The target, a Gp53 family protein from Bifidobacterium, offered a largely helical site where arginines, lysines and a glutamate lay among leucines and aromatic rings. A binder had to cover the nonpolar patches without leaving those charges buried and unpaired.

Target sequence: MRIELTVDVPPAHWVTENGPHGSHWALSRKRRALKELGYLRCLNGARGVHMAKAHVTAYVQYPSNNRADPTNAGPTAKPIIDGFTWAGLWLDDDSAHVLGPDFRREQGTTGVKGLHRIRFVVEDASAVAVGREA

Starting nanobody (VHH): QVQLVESGGGLVQAGGSLRLSCAASGYTSDLLSMGWYRQAPGKERELVAGIILSEGYAYYADSVKGRFTISRDNAKNTVYLQMNSLKPEDTAVYYCAARDWDDPSKTYWGQGTQVTVSS

This is the structural model for those sequences.
């Protein structure tokens, strides 16, 4: 079983490993908002879906044709994935339940100034997926 | 005790517009988000639009993006859903929902308001 959850991330909430974060309190609020965004996206794109074990690939689309390393999306993607946990896509986001995310660069730009987009490809990695697909 | 009071539903012809409102009261902690869900007969309830109150993020389901707009009143704990270019498939009971900041597993619901779009 394979689902795709695409999330648009406005420039104010794009968080990188090497970028400025502002105050600890401001960063905590950004993470909470990203988590809620992930929750809402999952409710609309994967309601009632539960995977005992999943593999996640994150395709990161940038607003420009820069040479950014997609792994710098980690701080943004992590709270969004926590939001999928809130929505019940899996029991927990630890290594027993979630493999990855593996980061890849999406082809082309988002076409909107400052806007990033992450396409999460979530694939069932459990040995018991047959019952859900019948 | 959190109370959500919806208004603005009704009967409208296809291509028409409606504006729903939802006023929140009685909460003892901040709300994380407010939004609108809908449920047509025989279907599961689905998210329509949400707004993350701390940051003002608006989220839209793909089926309504570009037609519906969620907003809030800064002076009031009220959110609005402006529904334009309505289609018969938008016919449903629309529910206001709010999620608690301290316990996000808890969702508060309004009573619902019927929106009917005639062809």
């Amino acid at each position: 079983m394979r689902i795709e959850l695409t999330v648009d991330v406005p420039p104010a909430h794009w968080v990188t490993e090497n970028g400025p974060h502002g105050s600890h309190w401001a960063l905590s609020r950004k993470r909470r908002a990203l988590k809620e965004l992930g929750y809402l996206r999952c409710l609309n794109g994967a309601r009632g879906v539960h995977m005992a074990k999943a593999h996640v690939t994150a395709y990161v689309q940038y607003p420009s044709n820069n040479r950014a390393d997609p792994t710098n999306a980690g701080p943004t993607a992590k709270p969004i994935i926590d939001g999928f946990t809130w929505a019940g896509l899996w029991l927990d986001d630890d290594s027993a339940h979630v493999l990855g995310p593996d980061f890849r660069r999406e082809q082309g730009t988002t076409g909107v100034k400052g806007l990033h987009r992450i396409r999460f490809v979530v694939e069932d990695a459990s040995a018991v997926a047959v019952g859900r697909e019948a | 005790q959190v109370q959500l009071v919806e208004s603005g539903g009704g009967l409208v012809q296809a291509g028409g517009s409606l504006r729903l409102s939802c006023a929140a009261s009685g909460y003892t902690s901040d709300l994380l988000s407010m939004g609108w869900y809908r449920q047509a007969p025989g279907k599961e309830r689905e998210l329509v639009a949400g707004i993350i109150l701390s940051e003002g993020y608006a989220y839209y389901a793909d089926s309504v993006k570009g037609r519906f707009t969620i907003s809030r009143d800064n002076a009031k704990n009220t959110v609005y859903l402006q529904m334009n270019s309505l289609k018969p498939e938008d016919t449903a009971v629309y529910y206001c929902a709010a999620r608690d900041w301290d316990d996000p597993s808890k969702t508060y619901w309004g009573q619902g308001t019927q929106v009917t779009v005639s062809s």

Residues are numbered sequentially along each chain, without an antibody numbering scheme. None of these nanobodies was made or assayed, and every structure and effect on binding is a prediction. Each mutant was built from the incumbent, the best design so far, and compared with it.

The first change, I52V, shortened a CDR2 side chain that rested against the target's A33, E36 and L37. The mutant scored level with the incumbent and was not kept. Valine no longer reached L37, so that contact seemed dispensable.

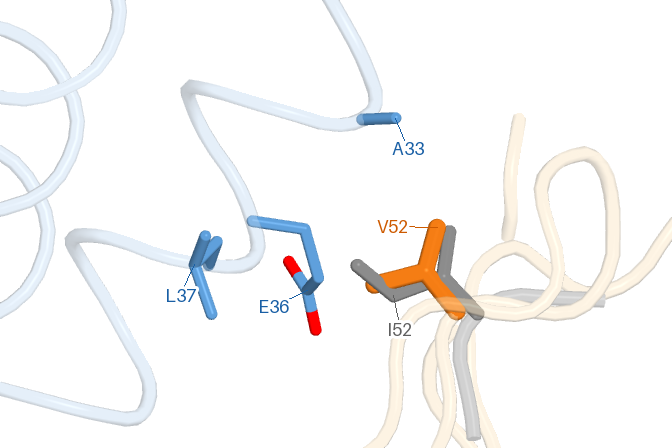
I52V near the target's A33, E36 and L37, with the old side chain gray, the new one orange and target residues blue. Each close-up shows one of several predicted models, with close polar atoms joined by dashes; only those that persist from model to model count as bonds in the text.

Y57F removed the hydroxyl from a CDR2 ring lying against the target's P10 and H13. Predicted affinity was essentially unchanged. Phenylalanine kept both contacts, suggesting that the hydroxyl added little, although a salt bridge from the binder's D62 to the target's R41 disappeared.

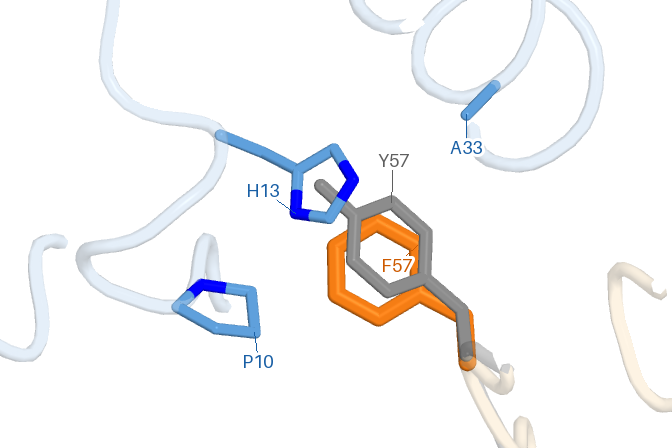
Y57F beside the target's P10, H13 and A33.

S54L and Y59W came together in CDR2. S54 had no stable partner, while Y59 lay across the target's L37, L40, R41 and N44 and hydrogen-bonded to R41. The pair scored below the incumbent. L54 reached the target's R29, but W59 lost both leucines and the hydrogen bond. The larger ring may have fitted poorly, though neither change was tested alone.

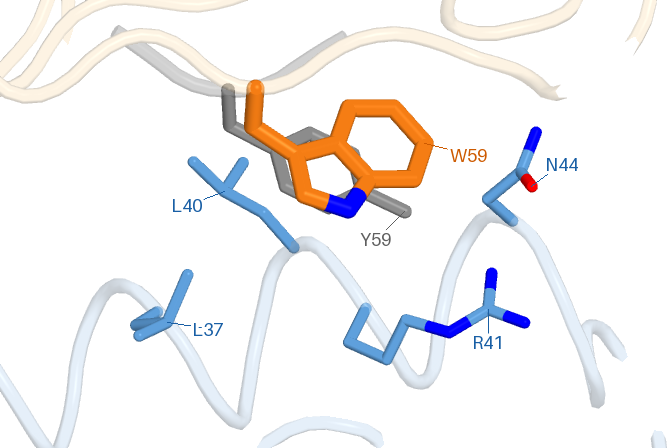
Y59W with the target's L37, L40, R41 and N44.

The next mutant combined S33R, at a CDR1 serine hydrogen-bonded to the target's E36, with Y57T, at the ring covering the target's P10 and H13. It was expected to reduce affinity greatly. No reliable complex emerged, so crowding by arginine and loss of the ring were both possible causes.

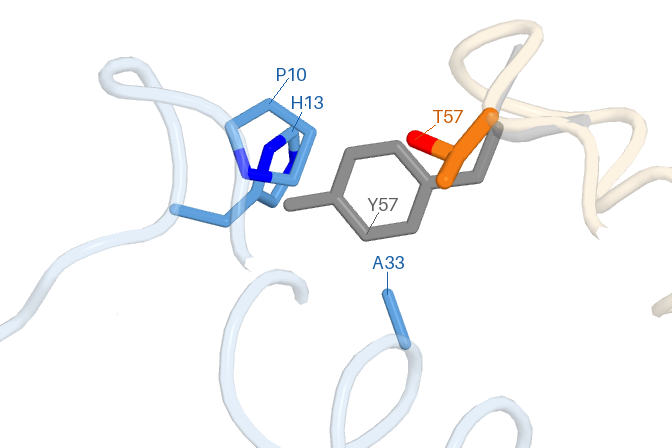
Y57T near the target's P10, H13 and A33, with the mutant overlaid on the incumbent's pose.

Y57R put a flexible, positive side chain in place of that same ring by the target's P10 and H13. This mutant scored far below the incumbent, and its position on the target was uncertain. Arginine was probably a poor substitute for a flat surface against proline and histidine.

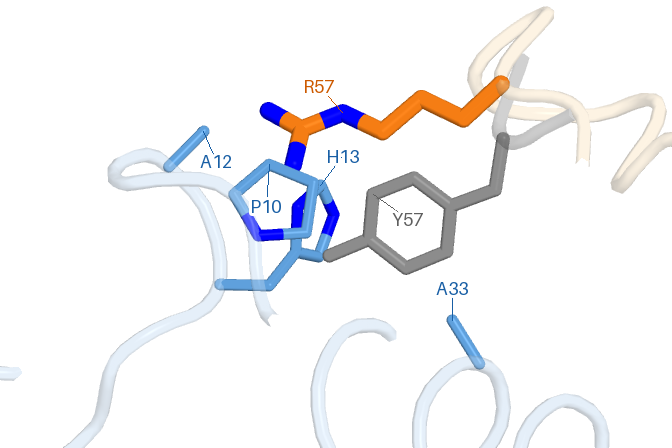
Y57R overlaid on the incumbent's pose, near the target's P10, A12, H13 and A33.

Y57W enlarged the ring facing the target's P10 and H13. The result was a tie, and tyrosine stayed. Tryptophan also reached the target's A33, L34 and L37, so the position apparently accepted various aromatics without rewarding extra coverage.

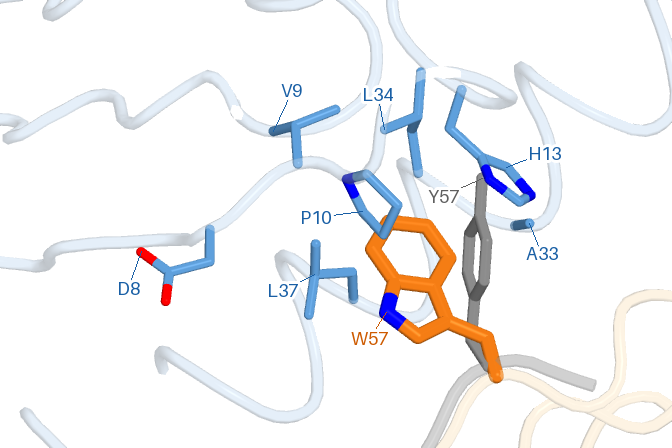
Y57W among target residues including P10, H13, A33, L34 and L37.

Y59G removed the side chain spanning the target's L37, L40, R41 and N44. A reduction in affinity was expected. Glycine made no lasting contact, and small gains elsewhere, such as the binder's L47 meeting the target's N44, apparently could not replace the ring and its hydrogen bond.

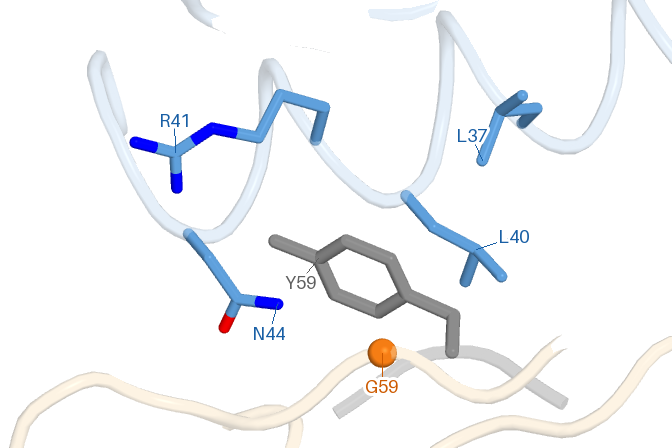
Y59G facing the target's L37, L40, R41 and N44.

E55D shortened a CDR2 acid that touched the target's H13 and A33 and formed a salt bridge with its R29. The mutant scored about even with the incumbent. Aspartate gave up the bridge and hydrogen-bonded to H13, perhaps an equal trade.

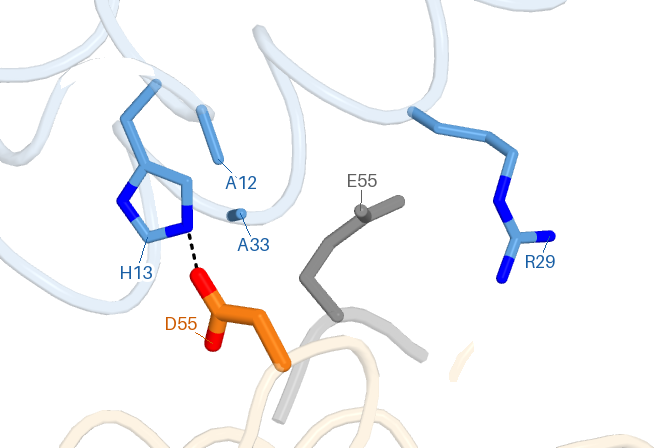
E55D near the target's A12, H13, R29 and A33.

E55S replaced that same partner of the target's R29, while P104Y replaced a CDR3 proline touching the target's W86. Together they scored above the incumbent, and both were carried forward. S55 hydrogen-bonded to the target's H13. Y104 retained W86 and added contacts and hydrogen bonds with the target's K35 and E36, while the binder's D102 gained a salt bridge to the target's R32. The richer CDR3 interface was a plausible explanation, but the two changes were never separated.

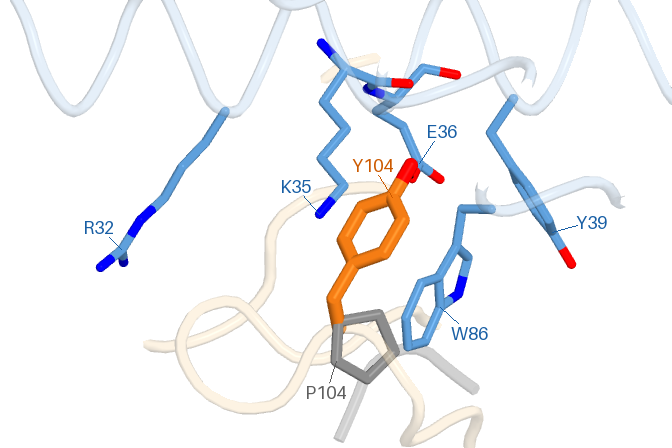
P104Y with the target's R32, K35, E36, Y39 and W86.

L32H and S54Y followed. In the new incumbent, L32 of CDR1 touched the target's R32 and E36, and S54 grazed its H13 and A33. This combination was expected to reduce affinity. H32 hydrogen-bonded to the target's E36 and Y54 to the backbone of its A12, but the binder's Y59 lost the target's N44, and the binder's K65 came near the similarly charged R41. Those costs may have outweighed the new bonds.

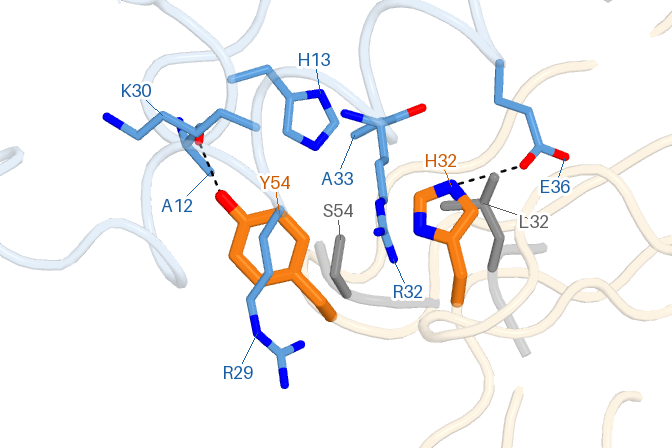
L32H and S54Y near target residues including A12, H13, R29, R32 and E36.

Y59W returned alongside R99Q. Y59 was now hydrogen-bonded to the target's R41 and N44, while R99 in CDR3 touched the target's Y39 and formed a salt bridge with its E36. The mutant fell far below the incumbent and could not be placed with confidence. Disturbing two polar anchors at once may have been too much, though each one's share was unknown.

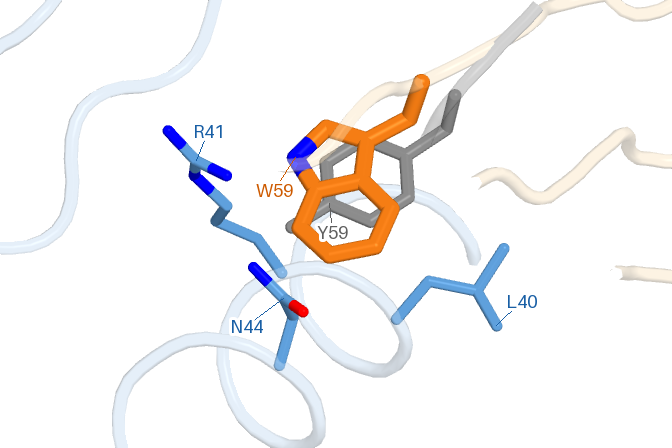
Y59W beside the target's L40, R41 and N44.

L32E introduced an acid where leucine met the target's R32 and E36. Little change in affinity was expected, and leucine remained. Glutamate touched the same residues without forming a salt bridge, so its charge seemed to go unused.

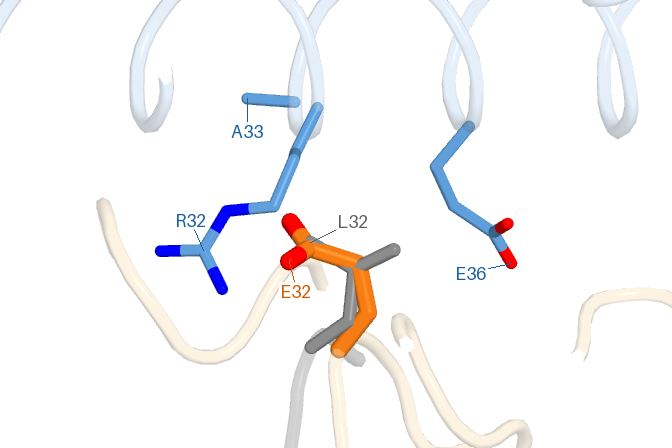
L32E near the target's R32, A33 and E36.

D102E lengthened the CDR3 acid paired with the target's R32. It scored on a par with the incumbent. The salt bridge survived, suggesting that either length served here.

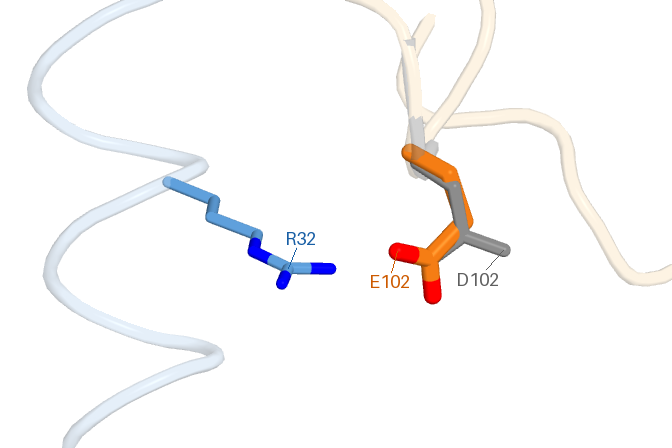
D102E with the target's R32.

Y57K replaced a ring that in this incumbent contacted the target's D8, P10 and L37. Predicted affinity dropped sharply, and no dependable binding geometry was found. As with arginine, a positive chain apparently could not stand in for an aromatic, even with the acidic D8 nearby.

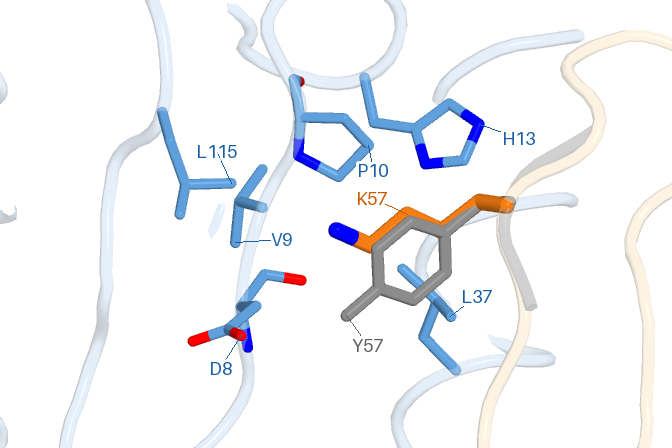
Y57K overlaid on the incumbent's pose, near target residues including D8, P10, H13 and L37.

L32D placed a short acid where leucine touched the target's R32 and E36. The change was expected to enhance affinity greatly, and this mutant became the incumbent. D32 formed a salt bridge with the target's R32 and no longer touched E36, while the binder's W101 gained a hydrogen bond to E36. Unlike glutamate, aspartate seemed to have the right reach to pair with the arginine while avoiding the neighboring acid.

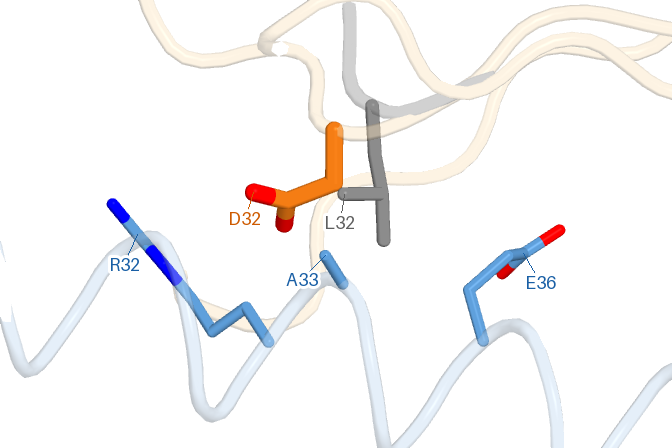
L32D near the target's R32, A33 and E36.

S54W put a large ring in place of a serine that only brushed the target's R29 and A33. It scored above the incumbent and was adopted. W54 lay against the target's A12, H13, R29, K30 and A33 and hydrogen-bonded to the backbone of R29, probably filling underused space. Leucine and tyrosine had covered less of this patch, but their accompanying changes prevented a direct comparison.

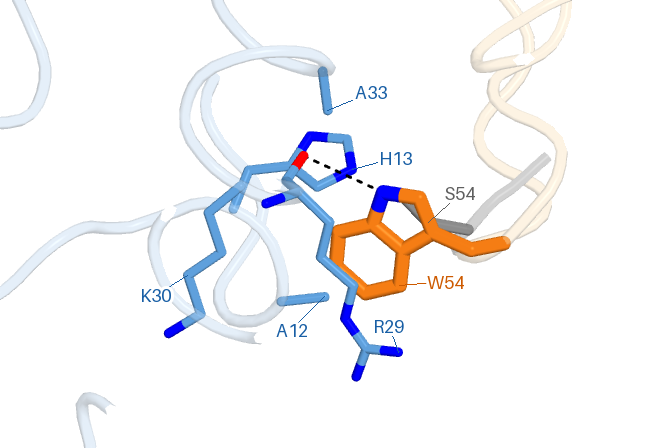
S54W among the target's A12, H13, R29, K30 and A33.

S105Q lengthened a CDR3 residue touching the target's W86. The mutant scored much like the incumbent, so serine stayed. Glutamine held no regular contact, implying that this interaction mattered little.

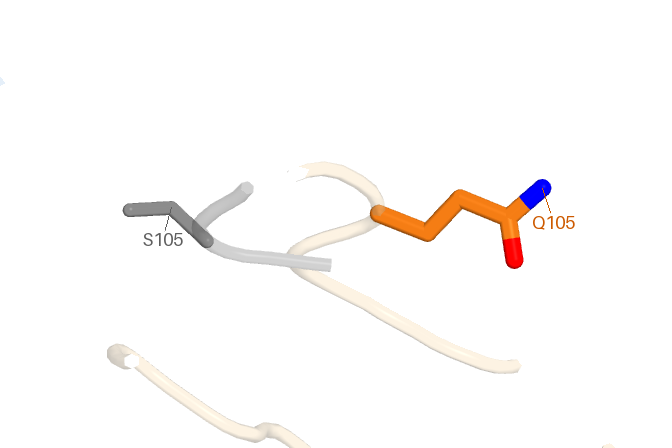
S105Q, with the earlier binder overlaid on the new pose and no target residue close enough to draw.

The best design carried L32D, S54W, E55S and P104Y. It scored far above the starting nanobody, with a confidently modeled interface, although Y104 was no longer among its steady contacts.

Final sequence: QVQLVESGGGLVQAGGSLRLSCAASGYTSDLDSMGWYRQAPGKERELVAGIILWSGYAYYADSVKGRFTISRDNAKNTVYLQMNSLKPEDTAVYYCAARDWDDYSKTYWGQGTQVTVSS

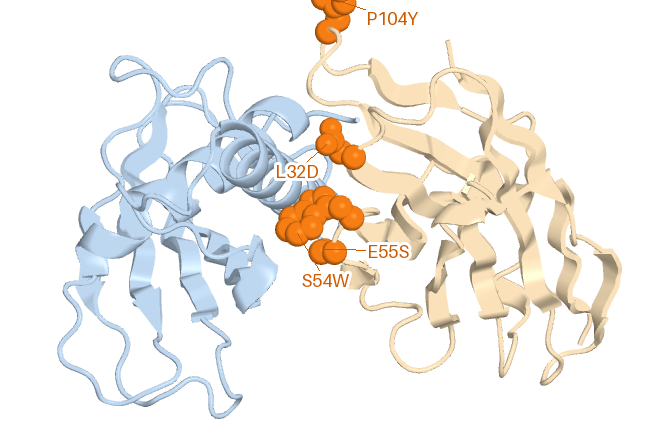
The final complex, with the target pale blue, the binder pale orange and side chains that differ from the start as orange spheres.

For this target, the predictions favored paired charges flanked by aromatic rings. The target's R32 was best met by aspartate specifically at binder position 32, with either acid at 102. The target's E36 was held by the binder's S33, R99 and W101, whose individual contributions were not isolated. In CDR2, the models favored tryptophan at 54 against the target's R29 and its neighbors, an aromatic at 57 over the target's P10 and H13, and tyrosine at 59 along the target's L37, L40, R41 and N44. Positions 52, 55 and 105 tolerated conservative changes. The predictions argued against lysine or arginine at 57 and against stripping the ring from 59. Tryptophan at 59, S33R, Y57T, R99Q and L32H also warranted caution, having appeared only in pairs that scored lower.